# Recognising Centromere protein X with a pair of helices

Centromere protein X from Thripinae poses a problem of mixed chemistry. Nonpolar side chains lie among acids and bases on its helices, beside a polar loop. A binder must cover the hydrocarbon while compensating any polar group it deprives of water.

Target sequence, possibly one domain of the protein: MNAKDDVSDIKSSVKLEAVKQIVRLQFKDGKTKIGDDAVRLVGEVVQLLIVEAAARSCNQALLCGQSVVEMEHVEKVLPKLLLDF

Starting minibinder, 65 residues: SNEEMRRHIERLRSLGKELAEEAGRIESKEDPSEDDIEFAKSLADLAKILFRKAGTLAEELAARQ

Co-folded model of the target and the binder:
């Protein structure tokens, strides 16, 4: 499997529970509960961000004449992605 | 492709609509907590970001034609 497939597999099985736990960390009242629909929606937004970051990183590598995405490509695209998204 | 772009725009708008609806449901709870209100605001802000992105892409698509 390539790197994109590995990320998608992880997101499919672990991501929603990870999303739920990360969101719960933001709550000041430990008894506040998150609805399943809200968790799913946040997960879909996170997936969109990850897919977009991967796509921009691949494009960056190609512009540099490379066939493998390296950390330098991710680091180049991430600031603008976070501002634009 | 243009068709893929149109589908992406619709996905963003659909997700934005669901986020805004979920935010409204949370704020309409009987006795929402401070955390509920802050979370609902975050969902509404995400919806606005997705709608803005969809609008930008729609303008770009229109410019291609």
């Amino acid at each position: 499997m390539n790197a994109k497939d590995d990320v998608s597999d992880i997101k499919s099985s672990v991501k929603l529970e990870a999303v739920k736990q990360i969101v719960r960390l933001q709550f000041k009242d430990g008894k506040t509960k998150i609805g399943d629909d809200a968790v799913r929606l946040v997960g879909e937004v996170v997936q969109l961000l990850i897919v977009e970051a991967a796509a921009r990183s691949c494009n960056q590598a190609l512009l540099c004449g490379q066939s493998v995405v390296e950390m330098e490509h991710v680091e180049k695209v991430l600031p603008k992605l976070l501002l634009d998204f | 492709s243009n068709e893929e772009m149109r589908r992406h725009i619709e996905r963003l708008r659909s997700l934005g609509k669901e986020l805004a609806e979920e935010a409204g449901r949370i704020e309409s709870k009987e006795d929402p907590s401070e955390d509920d209100i802050e979370f609902a605001k975050s969902l509404a802000d995400l919806a606005k970001i997705l709608f803005r992105k969809a609008g930008t892409l729609a303008e770009e698509l229109a410019a291609r034609q």

All structures and binding changes here are computed predictions rather than observations. Each variant is made from the parent, the best design so far, and its replacements are kept only where stated.

## The target's loop and adjoining helix

The first variant has aspartate in place of Glu34, lysine in place of Asp35 and leucine in place of Phe39, which the model suggests hurts binding greatly. In the parent, Glu34 grazes target Lys28, Asp35 hydrogen-bonds to the backbone of target Lys28 and Asp29, and Phe39 rests among target Val23, Phe27, Ile34, Ala38 and Val42. The variant has no dependable pose, perhaps because lysine cannot accept hydrogen bonds as aspartate does.

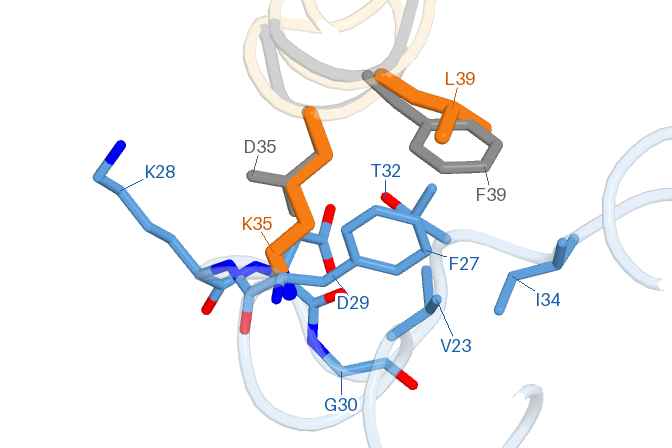
Lysine at 35 and leucine at 39 are overlaid on the parent's pose near target Phe27, Lys28 and Ile34, with old side chains gray, new ones orange and target residues blue. Only one of the repeated predictions is pictured each time, with dashes for its possible hydrogen bonds; the text counts only contacts that most of the models share.

With valine in place of Glu18 and glutamate in place of Asp35, the binder is predicted to engage the target far less strongly than the parent. Its placement becomes uncertain. Valine cannot reproduce Glu18's salt bridge with target Arg40, and the longer acid may overshoot the loop.

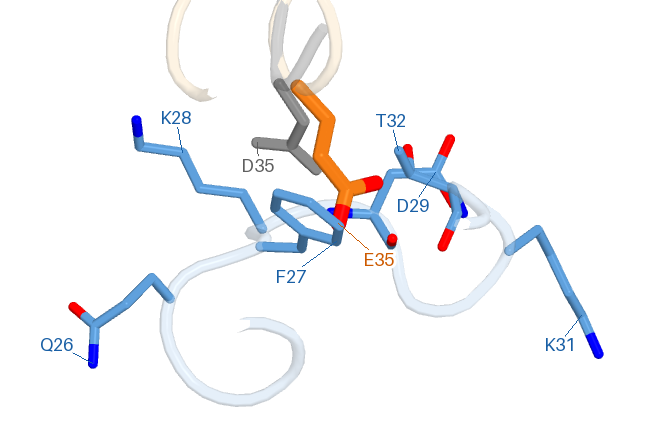
Glutamate at 35 is overlaid on the parent's pose beside target Lys28, Asp29 and Thr32.

If methionine stands in place of Glu18 and lysine in place of Glu34, the binder is expected to bind far worse. No reliable complex emerges. The acid that pairs with target Arg40 is again absent, and the new lysine may repel target Lys28.

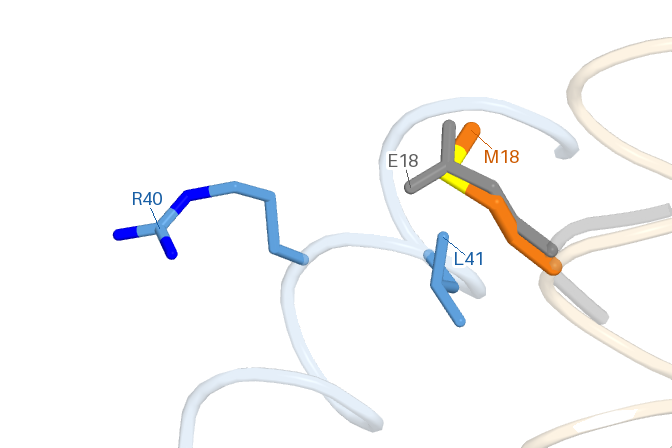
Methionine at 18 appears with target Arg40 and Leu41.

Methionine in place of Leu15, with valine in place of Leu46, seems very harmful to modelled binding. The parent's Leu15 lies against target Glu44 and Val45, and its Leu46 brushes that same valine. A more flexible chain and a shorter one may cover this surface poorly, though no trustworthy pose confirms it.

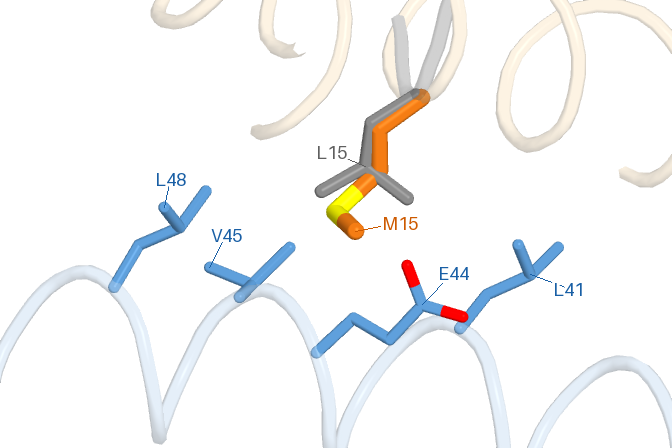
Methionine at 15 is superposed on the parent's pose near target Glu44 and Val45.

The variant with phenylalanine in place of Leu15 and glutamate in place of Asp35 is computed to hold the target far less strongly. It cannot be placed with confidence. Nonpolar character and charge are both conserved, so shape is the likelier difficulty, at either position.

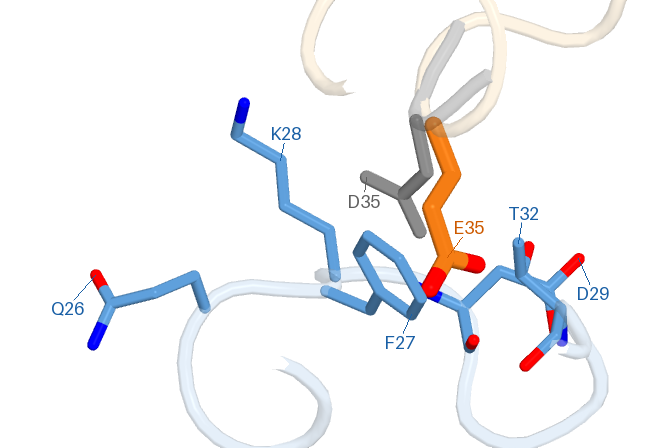
Glutamate at 35 is set in the parent's pose among target Phe27, Lys28 and Asp29.

Given tryptophan in place of both Leu15 and Glu18, predicted binding is far worse. The pose is unresolved, but two bulky rings may crowd the target helix around Leu41, and neither offers target Arg40 a countercharge.

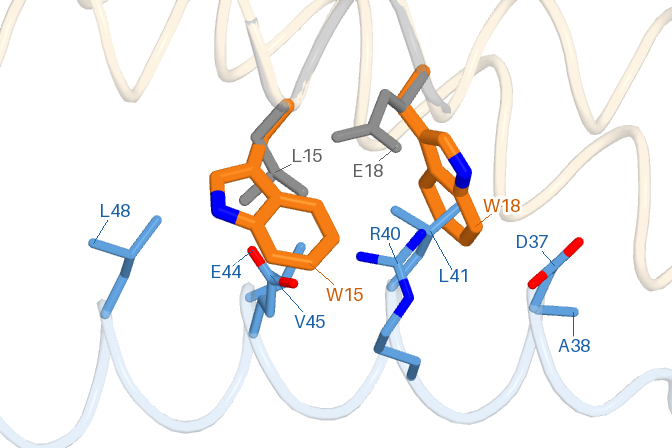
Tryptophans at 15 and 18 are overlaid on the parent's pose along target Arg40, Leu41 and Glu44.

## Around the target's Phe27, Leu41 and Phe85

Tryptophan in place of Glu38, with arginine in place of Lys53, appears to help predicted binding. Glu38 has no lasting contact, whereas tryptophan lays its broad ring against target Gln26 and Phe27. Arg53 remains near the like charge of target Arg56 but now reaches target Asp84 and Phe85, and binder Arg52 gains a hydrogen bond to the Phe85 backbone. Either replacement may be responsible, and both enter the parent.

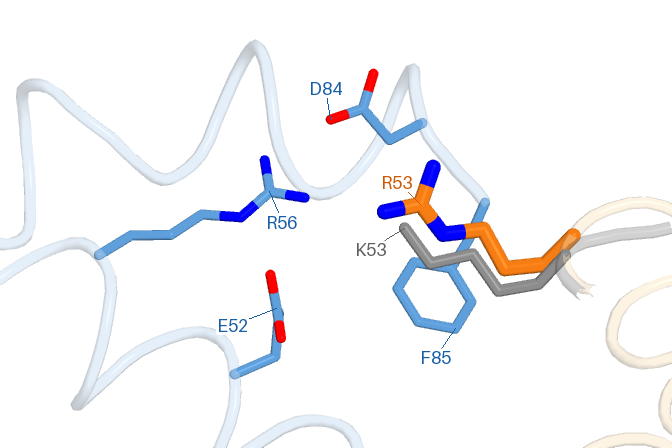
Arginine at 53 appears with target Arg56, Asp84 and Phe85.

A binder with isoleucine in place of Leu15 and glutamate in place of Arg52 engages the target far less strongly in the model. Residue 15 trades target Val45 for Leu48. Target Phe85 loses both its hydrogen bond from Arg52 and its contact with Arg53. Binder His8 and Arg53 gain a hydrogen bond and a salt bridge, respectively, to the target's own Glu52, apparently without making up the loss.

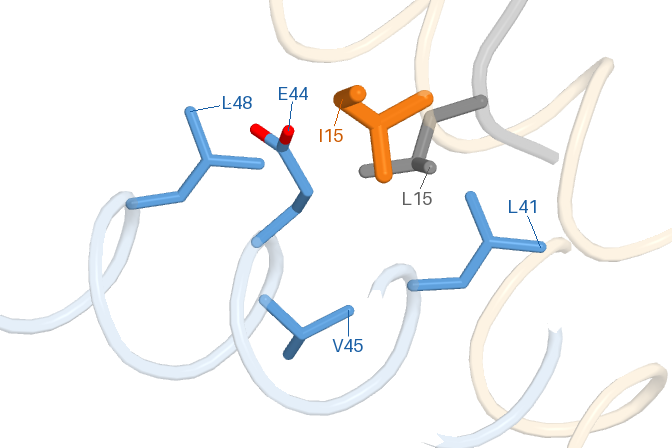
Isoleucine at 15 is drawn with target Glu44, Val45 and Leu48.

If glutamine is put in place of Glu22 and asparagine in place of Arg53, binding is expected to be far worse. Like-charge approaches to target Asp37 and Arg56 disappear, but Gln22 loses target Ala38 and the short Asn53 scarcely reaches target Asp84 and Phe85. The lost packing plausibly outweighs any relief from repulsion.

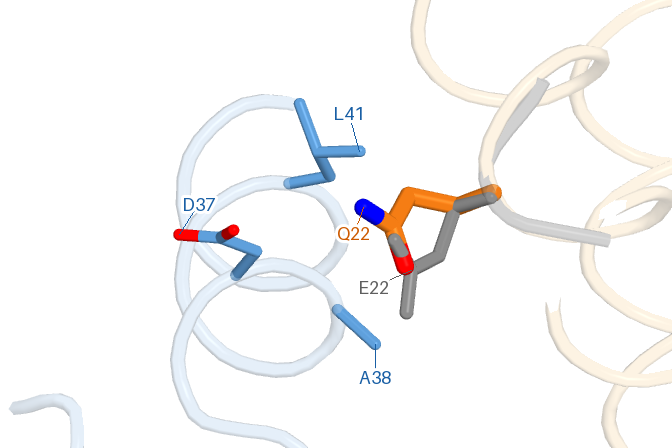
Glutamine at 22 is shown with target Asp37, Ala38 and Leu41.

Leucine in place of Phe39, with methionine in place of Ile49, seems to benefit computed binding. Leu39 retains only target Ile34 from the ring's nonpolar cluster, Met49 keeps the contact with target Phe85, and binder Leu46 settles onto target Val45. The helix may seat better, although the contacts do not clearly explain the gain. Both replacements are carried forward.

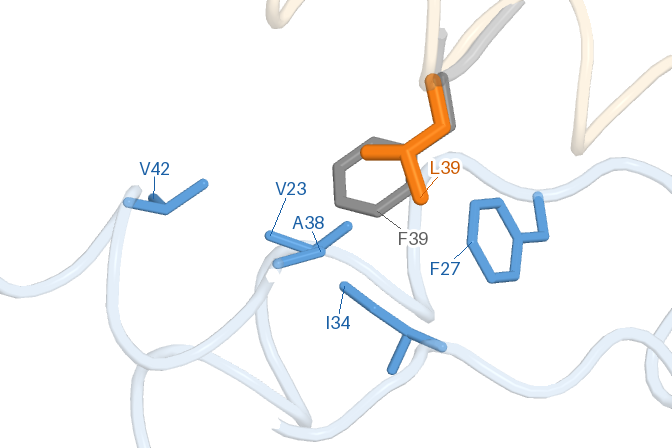
Leucine at 39 appears with target Phe27, Ile34 and Val42.

With glutamine in place of Leu12 and phenylalanine in place of Leu19, modelled engagement is far weaker than the parent's. The parent's Leu12 covers target Leu48, and its Leu19 covers target Leu41 and Val45. No credible pose remains; the amide may suit its nonpolar neighbour poorly, or the ring may be too large.

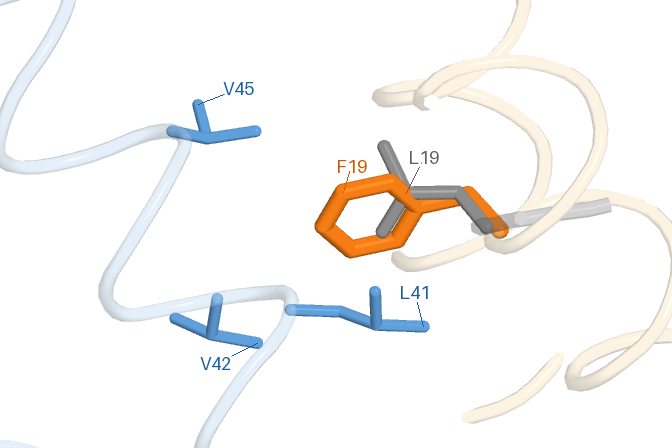
Phenylalanine at 19 is drawn with target Leu41, Val42 and Val45.

If the binder takes threonine in place of Ser33 and phenylalanine in place of Leu39, it is predicted to bind about equally well. Thr33 hydrogen-bonds to target Thr32, which serine only skims, and Phe39 recovers its former cluster. Extra contacts thus need not bring a gain, and the parent stands. This hints, without proof, that Met49 drives the preceding improvement.

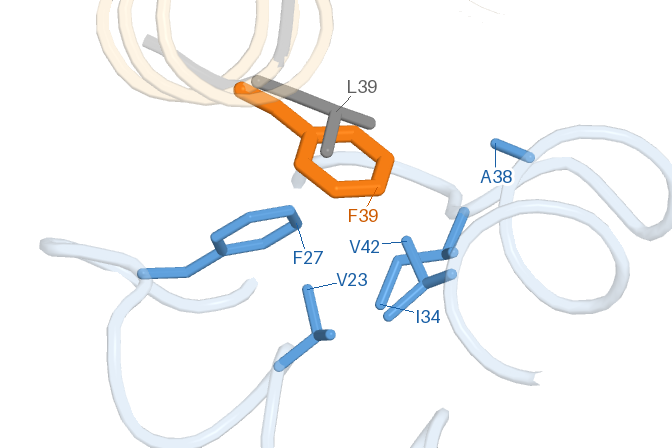
Phenylalanine at 39 is shown among target Val23, Phe27, Ile34 and Val42.

Tyrosine in place of Leu12, glutamate in place of Asp36 and arginine in place of Leu50 together appear to help binding in the model. Tyr12 keeps target Leu48 covered, now joined by binder Arg11, while Glu36 gives up faint contacts with target Thr32 and Lys33. Arg50 lies against target Phe85, which leucine hardly reaches; a cation may suit this aromatic, chain-ending residue. Meanwhile Leu15 loses target Val45, and Arg53 loses target Asp84 and Phe85. Credit cannot be apportioned, and all three replacements join the parent.

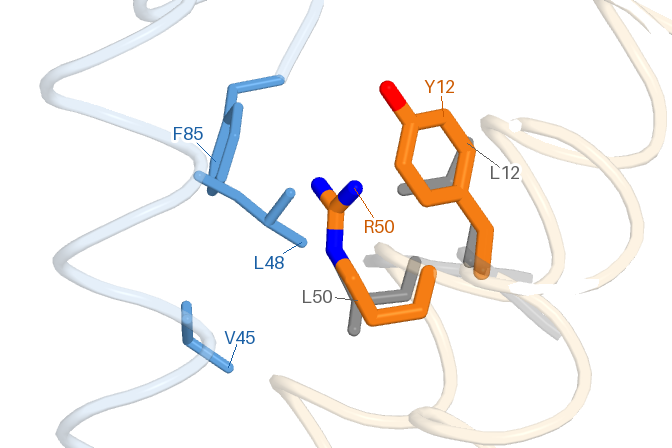
Arginine at 50 and tyrosine at 12 appear with target Val45, Leu48 and Phe85.

## The loop backbone and its flanking surfaces

The variant with glutamate in place of Tyr12 and leucine in place of Asp35 is predicted to engage far less strongly. The parent's Asp35 bonds to target Thr32 as well as the loop backbone, which leucine's side chain cannot do, and glutamate would bring charge to target Leu48. No settled pose results.

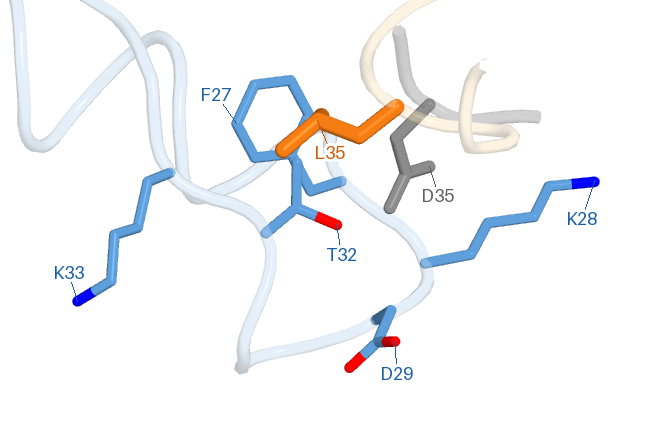
Leucine at 35 is overlaid on the parent's pose near target Lys28, Asp29 and Thr32.

With histidine in place of Leu19, arginine in place of Glu34 and proline in place of Asp35, expected binding is far worse. The geometry is uncertain, but each replacement has a plausible cost. Histidine brings polarity to target Leu41 and Val45, arginine reverses a charge now paired with target Lys28, and proline lacks the loop-binding carboxylate.

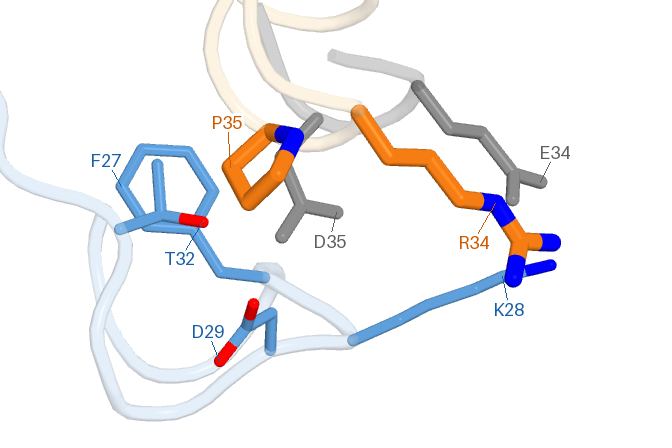
Proline at 35 and arginine at 34 are superposed on the parent's pose beside target Lys28 and Asp29.

Glutamine in place of Glu22, with asparagine in place of Asp35, seems to damage predicted binding severely. The amides nearly match the acids in size, yet no convincing pose survives. The target loop may need a charged acceptor, although Gln22 also occurs in an earlier, much weaker variant and may contribute.

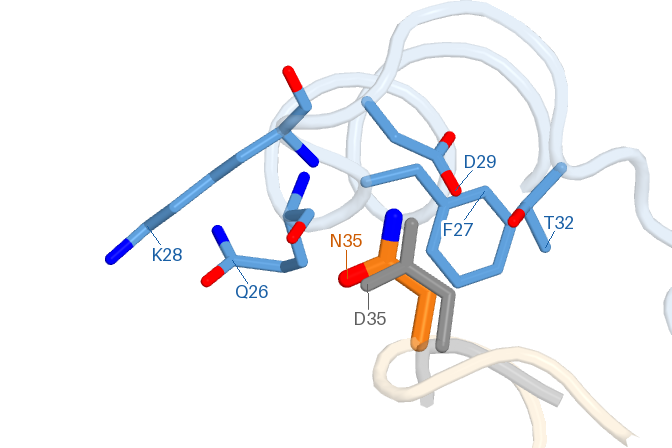
Asparagine at 35 is drawn with target Lys28, Asp29 and Thr32.

A binder bearing tyrosine in place of Glu18 and tryptophan in place of Arg50 is computed to engage far less strongly. Its position is indeterminate. Tyrosine forfeits the salt bridge to target Arg40, and a rigid indole may fit beside target Phe85 less readily than arginine.

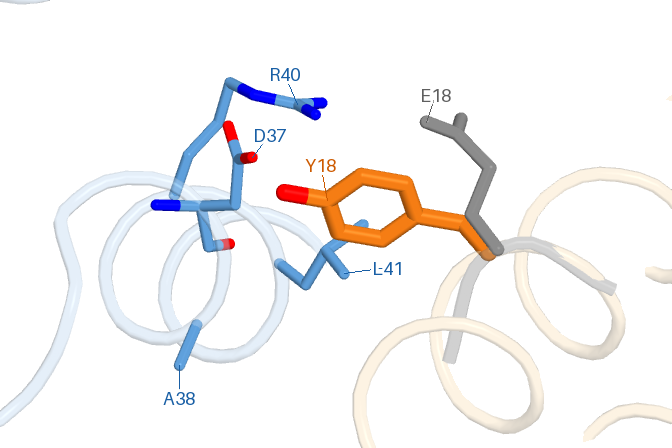
Tyrosine at 18 is set in the parent's pose near target Arg40 and Leu41.

If methionine is in place of Leu19 and leucine in place of Trp38, modelled binding is far worse. Both are nonpolar, but the complex is no longer well defined. Leucine may be too small to span target Gln26 and Phe27, or methionine may fit target Leu41 and Val45 less snugly.

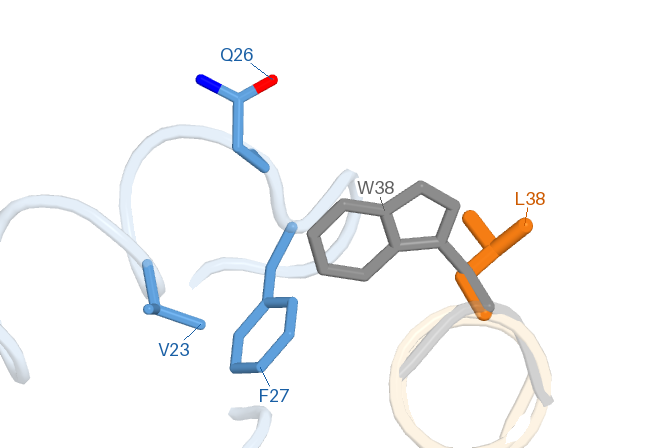
Leucine at 38 is overlaid on the parent's pose with target Val23, Gln26 and Phe27.

Arginine in place of Asp35, with glutamate in place of Arg53, appears to hurt computed binding greatly. No reliable arrangement is found. Glutamate could in principle attract target Arg56, but arginine cannot accept the loop's hydrogen bonds and would sit near the positive target Lys28.

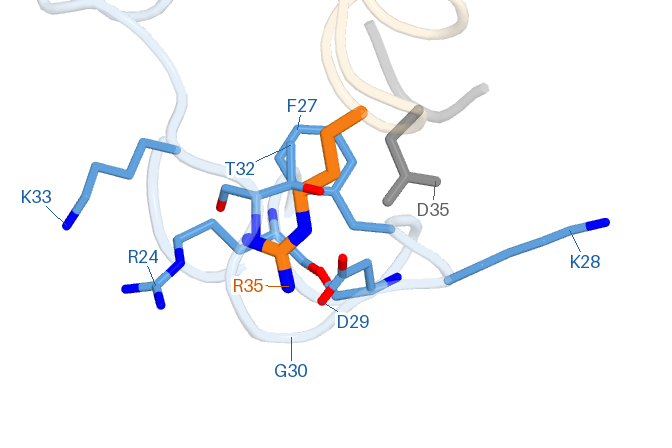
Arginine at 35 is superposed on the parent's pose among target Lys28, Asp29 and Thr32.

## The whole interface

The best design carries Tyr12, Glu36, Trp38, Leu39, Met49, Arg50 and Arg53. It is predicted to bind far better than the starting design, through a confidently modelled interface.

Final sequence: SNEEMRRHIERYRSLGKELAEEAGRIESKEDPSEDEIWLAKSLADLAKMRFRRAGTLAEELAARQ

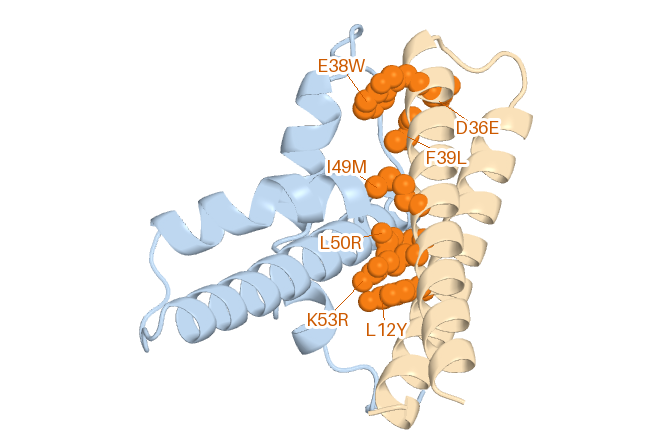
The final complex shows the target in pale blue and the binder in pale orange, with replaced side chains as orange spheres.

The predictions favor aspartate at binder position 35 for the target's loop, and glutamates at 18 and 34 for target Arg40 and Lys28. Along the target helix from Leu41 to Leu48, they favor leucines at 15, 19 and 46, with tyrosine or leucine at 12. They also favor a broad aromatic at 38 against target Phe27, and Met49, Arg50 and Arg52 around target Phe85. Position 39 appears to accept leucine or phenylalanine.

The predictions argue against changing the length or charge of binder Asp35, removing the acid at 18, reshaping the leucines at 15 and 19, or neutralising Glu22 and Arg53 merely because like charges lie nearby. Since every variant combines replacements, each of these preferences remains an inference.